Student: How does a small helical binder hold on to a surface where exposed aromatic rings and a methionine lie among charged side chains? The target is a rhodanese-like domain-containing protein from Lactobacillales.

Its sequence is: MKDEKANKDMVLVSTRSKKEYMGNISGYNYIKNTGEVKGAVYGKISKTSGDVAYLTNDDKTMKNPAEELKYWKDHGITPDKEVVFYCGTGWRATAAFFLAKEEGYNNVKIYDGGWYDWDKSHQKDPEKYPVQKGTPGTSSYKVYAGNEASR

The starting minibinder is: MRSLEEILAILRRAARRIRRIARRAVRDGDVSPESARRYAFRAEVILAIRLASENPRFEPIVDFARRRFRRRPDRDPSEEDIEEFYRMLRRLRR

Tutor: It has to cover the greasy groups without stranding the charges. Every structure and outcome here is a computed prediction, not a measurement. At the start, the binder's first helix lies against target F97, F98, K101 and E102, while its second runs across target T94, W91 and M62. Salt bridges reach target D59, K60, K101, E102 and D112.

Student: Is the binder edit D76->H predicted to improve on the starting design?

Tutor: No, the two are roughly equal. The aspartate, in a binder loop, has no lasting contact with the target, and histidine only grazes target D112. Little changes at the interface, and the starting design remains the running best.

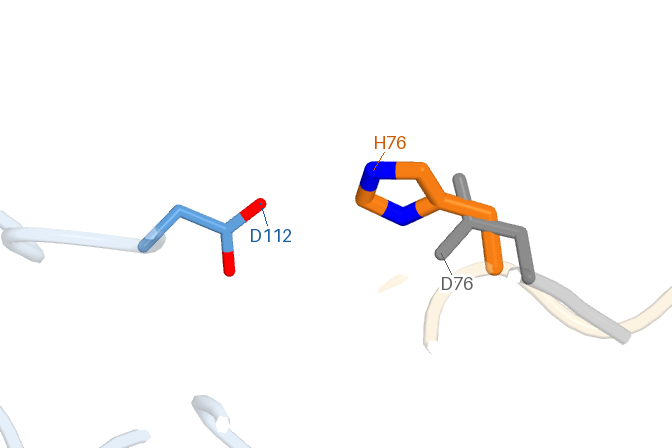
D76->H near target D112, with the old side chain in gray, the new one in orange and the target in blue. The close-ups each come from a single predicted structure, whose polar contacts are dashed; the text follows the consensus of the predictions, so the two can differ.

Student: Would L47->Y hurt the binder's grip?

Tutor: No, it is predicted to improve it. In the second helix, leucine touches only target M62. Tyrosine keeps that contact and also reaches target V52, T56 and A95, while binder A14, R17 and I18 close in on M62. The larger ring probably fills space that leucine leaves open, outweighing the loss of binder R2's salt bridge to target D59. This mutant becomes the running best.

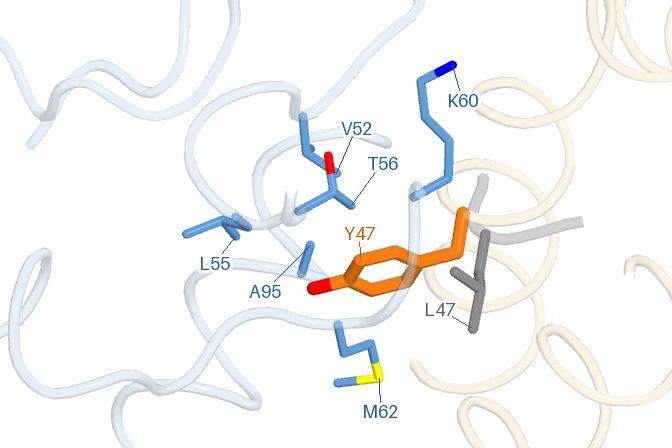
L47->Y among target V52, L55, T56, K60, M62 and A95.

Student: What does A22->V do to binding?

Tutor: It greatly weakens predicted binding. Both side chains rest on target F98 from the first helix, but with valine, binder I46 leaves target W91 and binder R50 loses its hydrogen bond to target T56. The branched side chain may be too big for a close fit, disturbing how the neighbouring helix sits. Alanine stays.

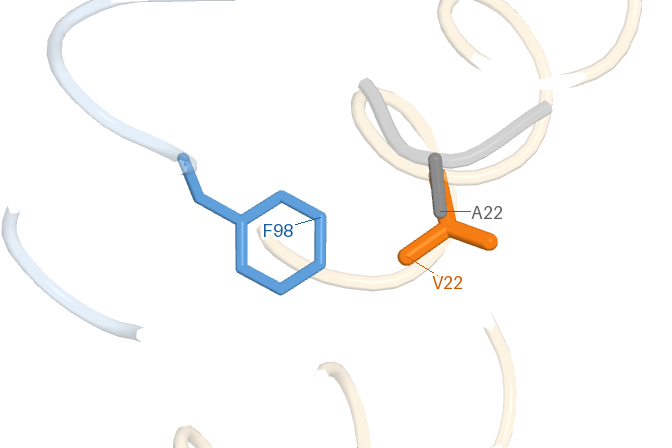
A22->V beside target F98.

Student: Is the E54->D mutant expected to beat the running best?

Tutor: No, it comes out about level. This loop residue forms a salt bridge with target K60 at either length, perhaps because the flexible lysine can follow the shorter acid. The edit is not carried forward.

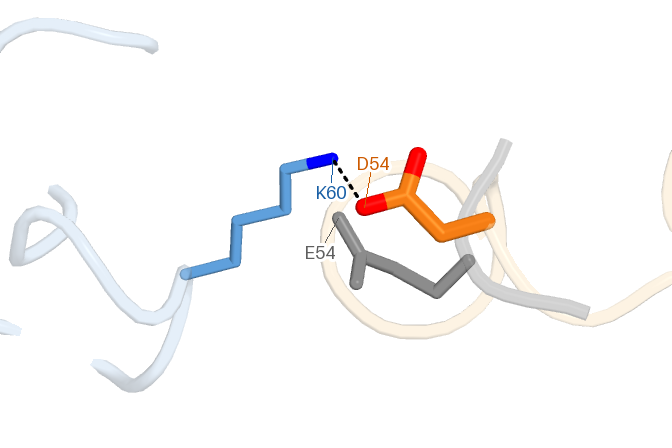
E54->D beside target K60.

Student: Would A14->W, I21->Y and P73->I together loosen the grip?

Tutor: Yes, the prediction is far worse. In the running best, A14 touches target M62, I21 lies against target F98, K101 and E102, and loop residue P73 meets target Y30, T89 and Y116. The mutant cannot be placed reliably, so its contacts are unknown. Crowding by the new rings on the first helix is plausible, but no single edit can be blamed.

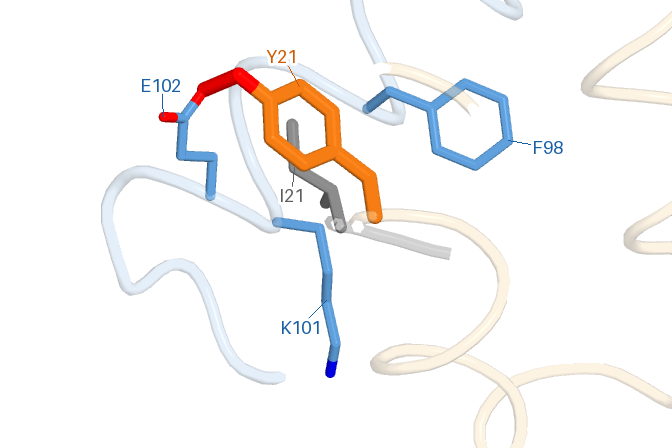
I21->Y with target F98, K101 and E102.

Student: What do R17->K, I46->W and R50->D do to binding?

Tutor: They are predicted to weaken it. Binder K17 preserves the salt bridge to target E102 but loses target M62. In the second helix, W46 keeps target W91 and gives up target V52. Binder R50 lies along target D51, A53 and K60 and hydrogen-bonds to T56, whereas aspartate merely skims T56 and K60. Thinner packing, or an acid near target D51, could be responsible, though the edits are not separated.

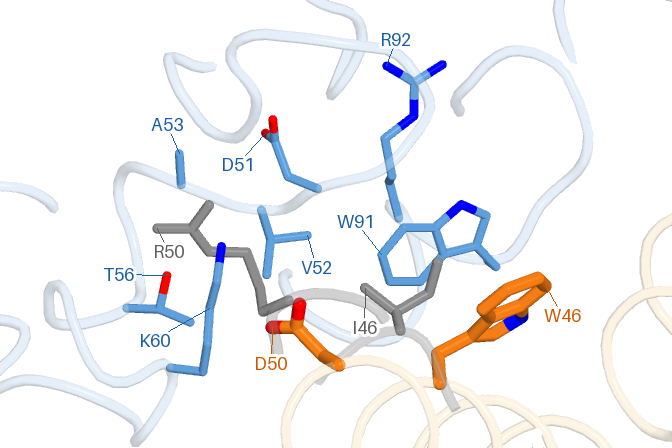
I46->W and R50->D with target D51, V52, A53, T56, K60 and W91.

Student: Is A36->D a predicted improvement on the running best?

Tutor: No, a large step backward. This second-helix alanine only brushes target F98, and with aspartate no trustworthy bound arrangement emerges. So faint a contact does not explain the result. A charge may be costly near that hydrophobic surface, and aspartate also suits helices less well than alanine.

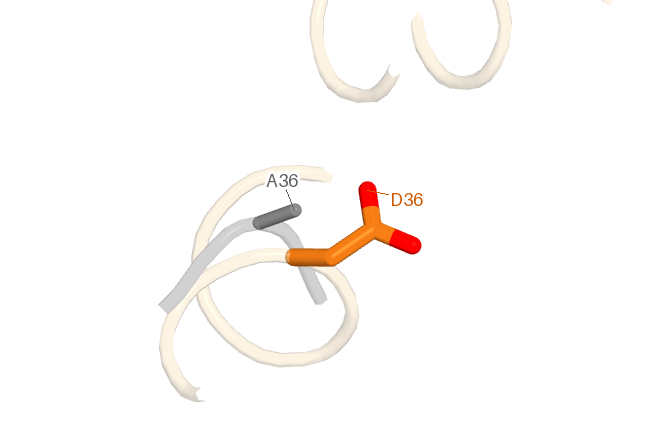
A36->D, with the mutant laid onto the earlier design's pose and no target residue close enough to draw.

Student: Would V45->N hurt the binder's hold?

Tutor: No, binding is expected to hold steady. Asparagine leans on target W91 from the second helix just as valine does, so a polar group seems acceptable here. Neighbouring binder I46 trades W91 for target G50 and D51. With no clear gain, valine stays.

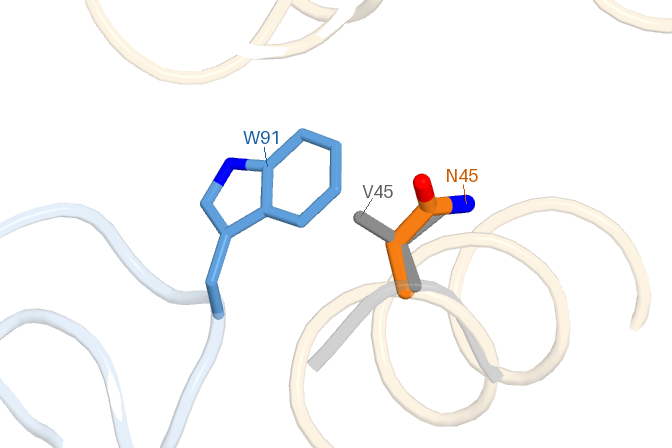
V45->N beside target W91.

Student: How do R13->F, A36->G and E54->G affect binding?

Tutor: Predicted binding hardly moves. Binder position 13 has no stable contact either way, and glycine at 36 grazes target F98 as alanine does. Glycine at 54 gives up the salt bridge to target K60, while binder R2 regains its bridge to target D59. The K60 pairing looks dispensable, unless other changes compensate. None of these edits is kept.

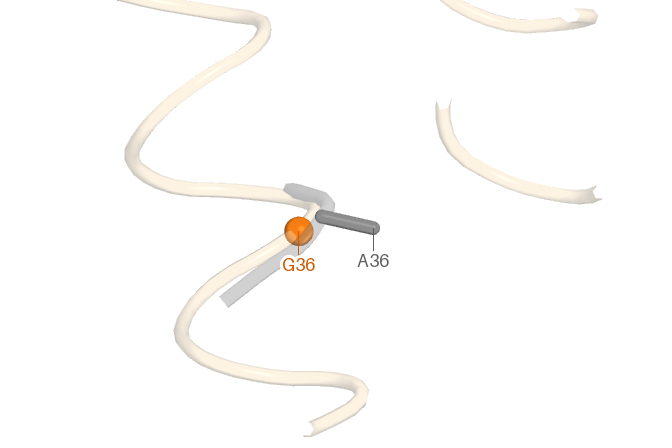
A36->G, with no target residue near enough to draw.

Student: Does V45->G improve on the running best in the predictions?

Tutor: No, it is a step backward. Glycine scarcely reaches target W91, and binder I46 and P77 also come off that ring. The tolerated asparagine mutant loses the I46 contact too, so the likelier cause is the wider uncovering of W91, or glycine's tendency to loosen a helix.

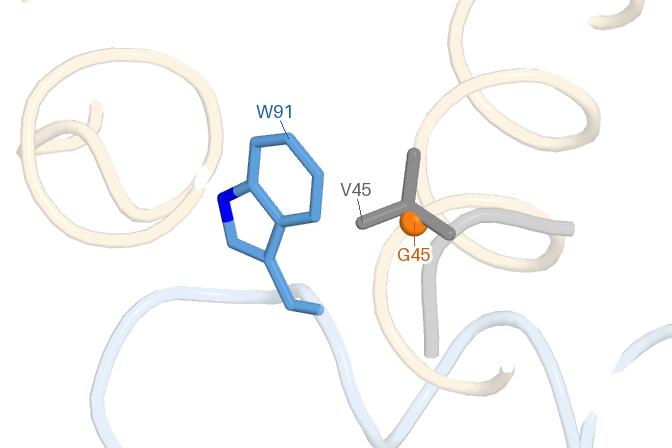
V45->G beside target W91.

Student: Would A43->L weaken the grip?

Tutor: Yes, modelled binding falls sharply. Alanine sits against target T94 and F98, with its backbone hydrogen-bonded to T94. Leucine touches target A95 and F98 but loses T94, hydrogen bond included, and binder A40 parts from F98. The extra bulk probably props the second helix away from the surface.

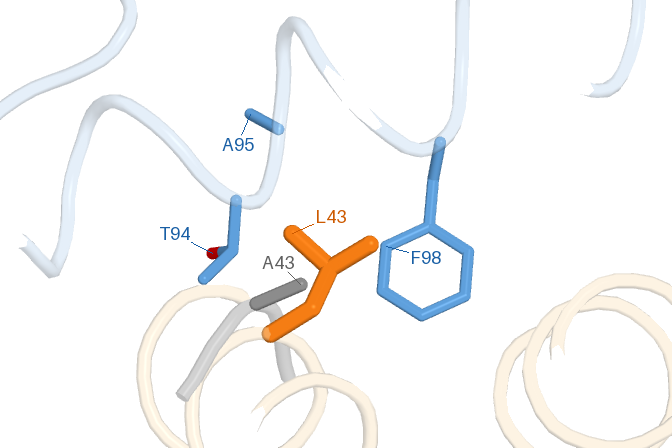
A43->L among target T94, A95 and F98.

Student: What happens to binding with V31->A, D74->R and D76->H?

Tutor: It is predicted to strengthen, and all three loop edits enter the running best. Binder D74 only brushes target Y116, whereas arginine forms a salt bridge with target D117. Alanine at 31 largely withdraws from target F97, while binder D30 settles against F97 and N107. Position 76 has no lasting contact before or after, and its edit alone is about neutral in the starting design. The new charge pair is an appealing explanation, but no mutant isolates it.

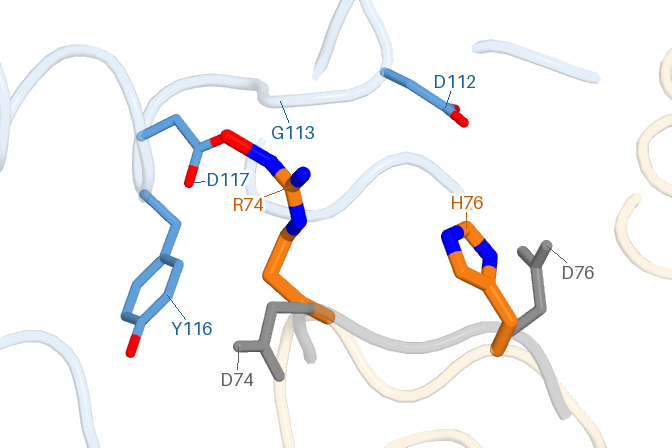
D74->R and D76->H with target D112, G113, Y116 and D117.

Student: Is the mutant with I10->F, R17->Q and R24->Q predicted to do better than that?

Tutor: No, much worse. All three sit in the first helix. Phenylalanine loses isoleucine's contact with target T61 and only skims target M62. Binder Q17 leaves M62 and replaces the salt bridge to target E102 with a hydrogen bond, while Q24 drops arginine's hydrogen bond to the backbone of target K101. The helix seems less well anchored along its length, though each edit's share is unknown.

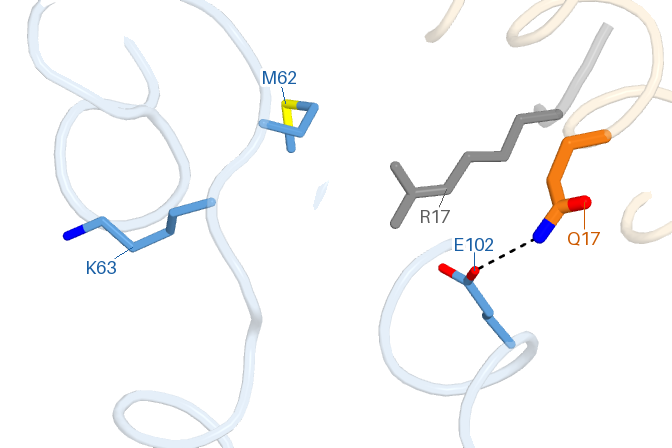
R17->Q with target M62, K63 and E102.

Student: Would I18->N, R42->S and R74->E cost the binder any grip?

Tutor: Yes, the predicted loss is large. Binder position 18 keeps target F98 but loses M62. Binder R42 bridges to target D112, hydrogen-bonds to the backbone of G90 and lies on W91 and T94, and serine retains only T94. Glutamate at 74 forfeits the salt bridge to target D117. Removing positive charge opposite these acids probably matters, but so might the lost packing.

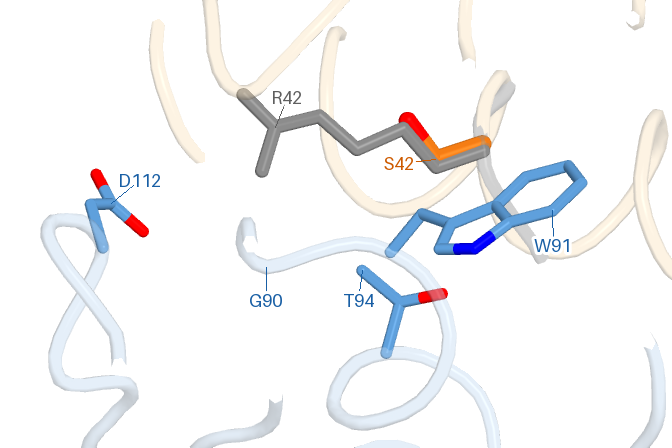
R42->S with target G90, W91, T94 and D112.

Student: What do R20->H, I21->H and P73->W do to binding?

Tutor: They weaken it severely in the prediction, and the binder sits differently. Position 21 moves from target F98, K101 and E102 to target Y30 and T89, while position 73 goes from target Y30 and Y116 to M62 and F98. Position 20 swaps a glancing contact with target E102 for one with Y30. With so much rearranged, these contacts say little about any single edit.

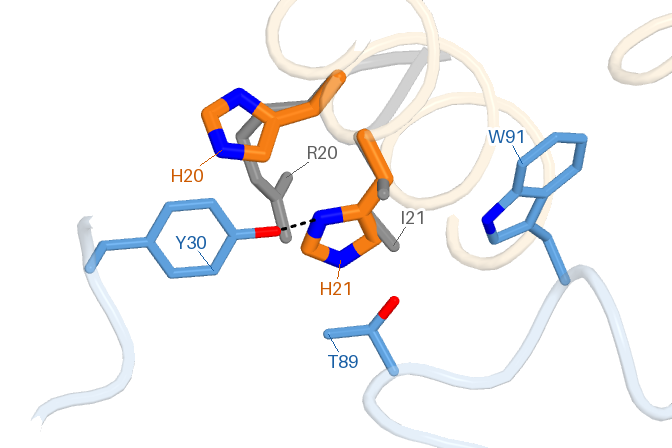
I21->H and R20->H with target Y30, T89 and W91, the old binder laid onto the new pose.

Student: Is Y47->L expected to improve on the running best?

Tutor: No, it is a setback. Tyrosine spans target V52, T56, M62 and A95, while the restored leucine finds no consistent partner. Binder A14 and R17 also leave target M62, and binder I10 leaves target T61. This lone reversal supports the idea that the ring both fills space and helps seat the first helix. Tyrosine stays.

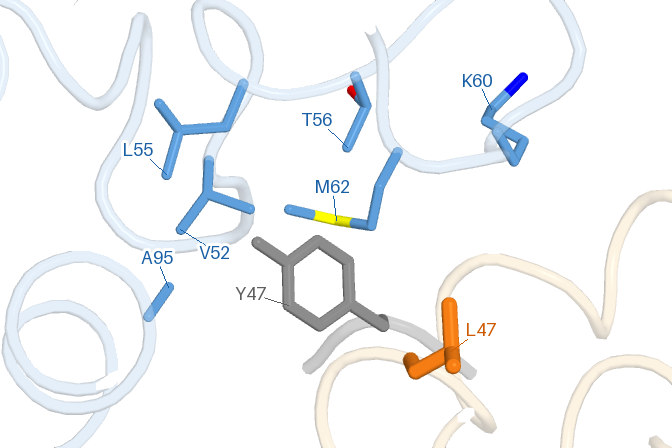
Y47->L among target V52, L55, T56, K60, M62 and A95.

Student: Would D30->I, A31->I and E54->D hurt the grip?

Tutor: No, computed binding stays about the same. Isoleucine at 30 loses the salt bridges to target K101 and K109 and the hydrogen bond to the backbone of V108, but lies against K101, N106 and V108. Binder I31 makes fuller contact with target F97, and binder D54 still pairs with target K60. Nonpolar contact may offset the lost polar bonds. The running best is unchanged.

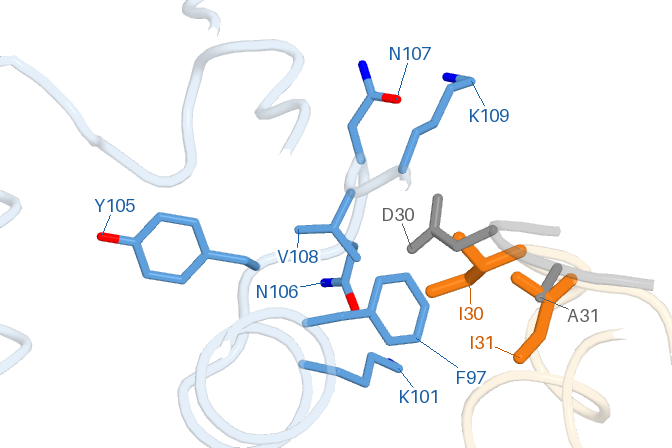
D30->I and A31->I with target F97, K101, N106, V108 and K109.

Student: Which design is best overall?

Tutor: The one carrying V31->A, L47->Y, D74->R and D76->H. It is predicted to be far better than the start, and its interface is modelled with confidence.

Its sequence is: MRSLEEILAILRRAARRIRRIARRAVRDGDASPESARRYAFRAEVIYAIRLASENPRFEPIVDFARRRFRRRPRRHPSEEDIEEFYRMLRRLRR

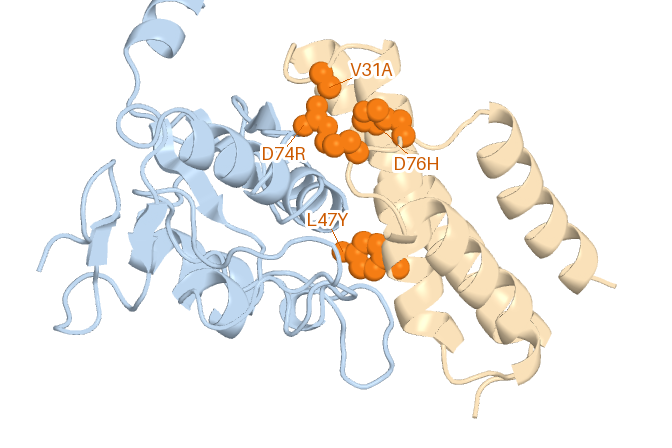
The whole final complex, with the target pale blue, the binder pale orange and the side chains that differ from the start as orange spheres.

Student: So what does this target want from a binder?

Tutor: The predictions favor a hydrophobic core with side chains sized to the available space. The clearest case is tyrosine at binder 47, reaching target V52, T56, M62 and A95. Against target F98, they favor alanine at binder 22 and 43, where the larger replacements do badly. Binder I18, I21 and Y39 surround the same ring. Target W91 is covered by binder residues including V45, I46, F69 and P77, and position 45 accepts valine or asparagine but fares worse as glycine.

Around that core, the favored design matches charges: binder R17 with target E102, R42 with target D112, and R74 with target D117. Binder R50 adds a hydrogen bond to target T56. Support for these arginines comes from combined edits, so their individual worth is less certain. The loop salt bridges from binder 30 and 54 appear more negotiable.

The predictions argue against aspartate at binder 36, added bulk where the helices lie close to target F98, and sets of edits that strip away the arginines facing the target's acids.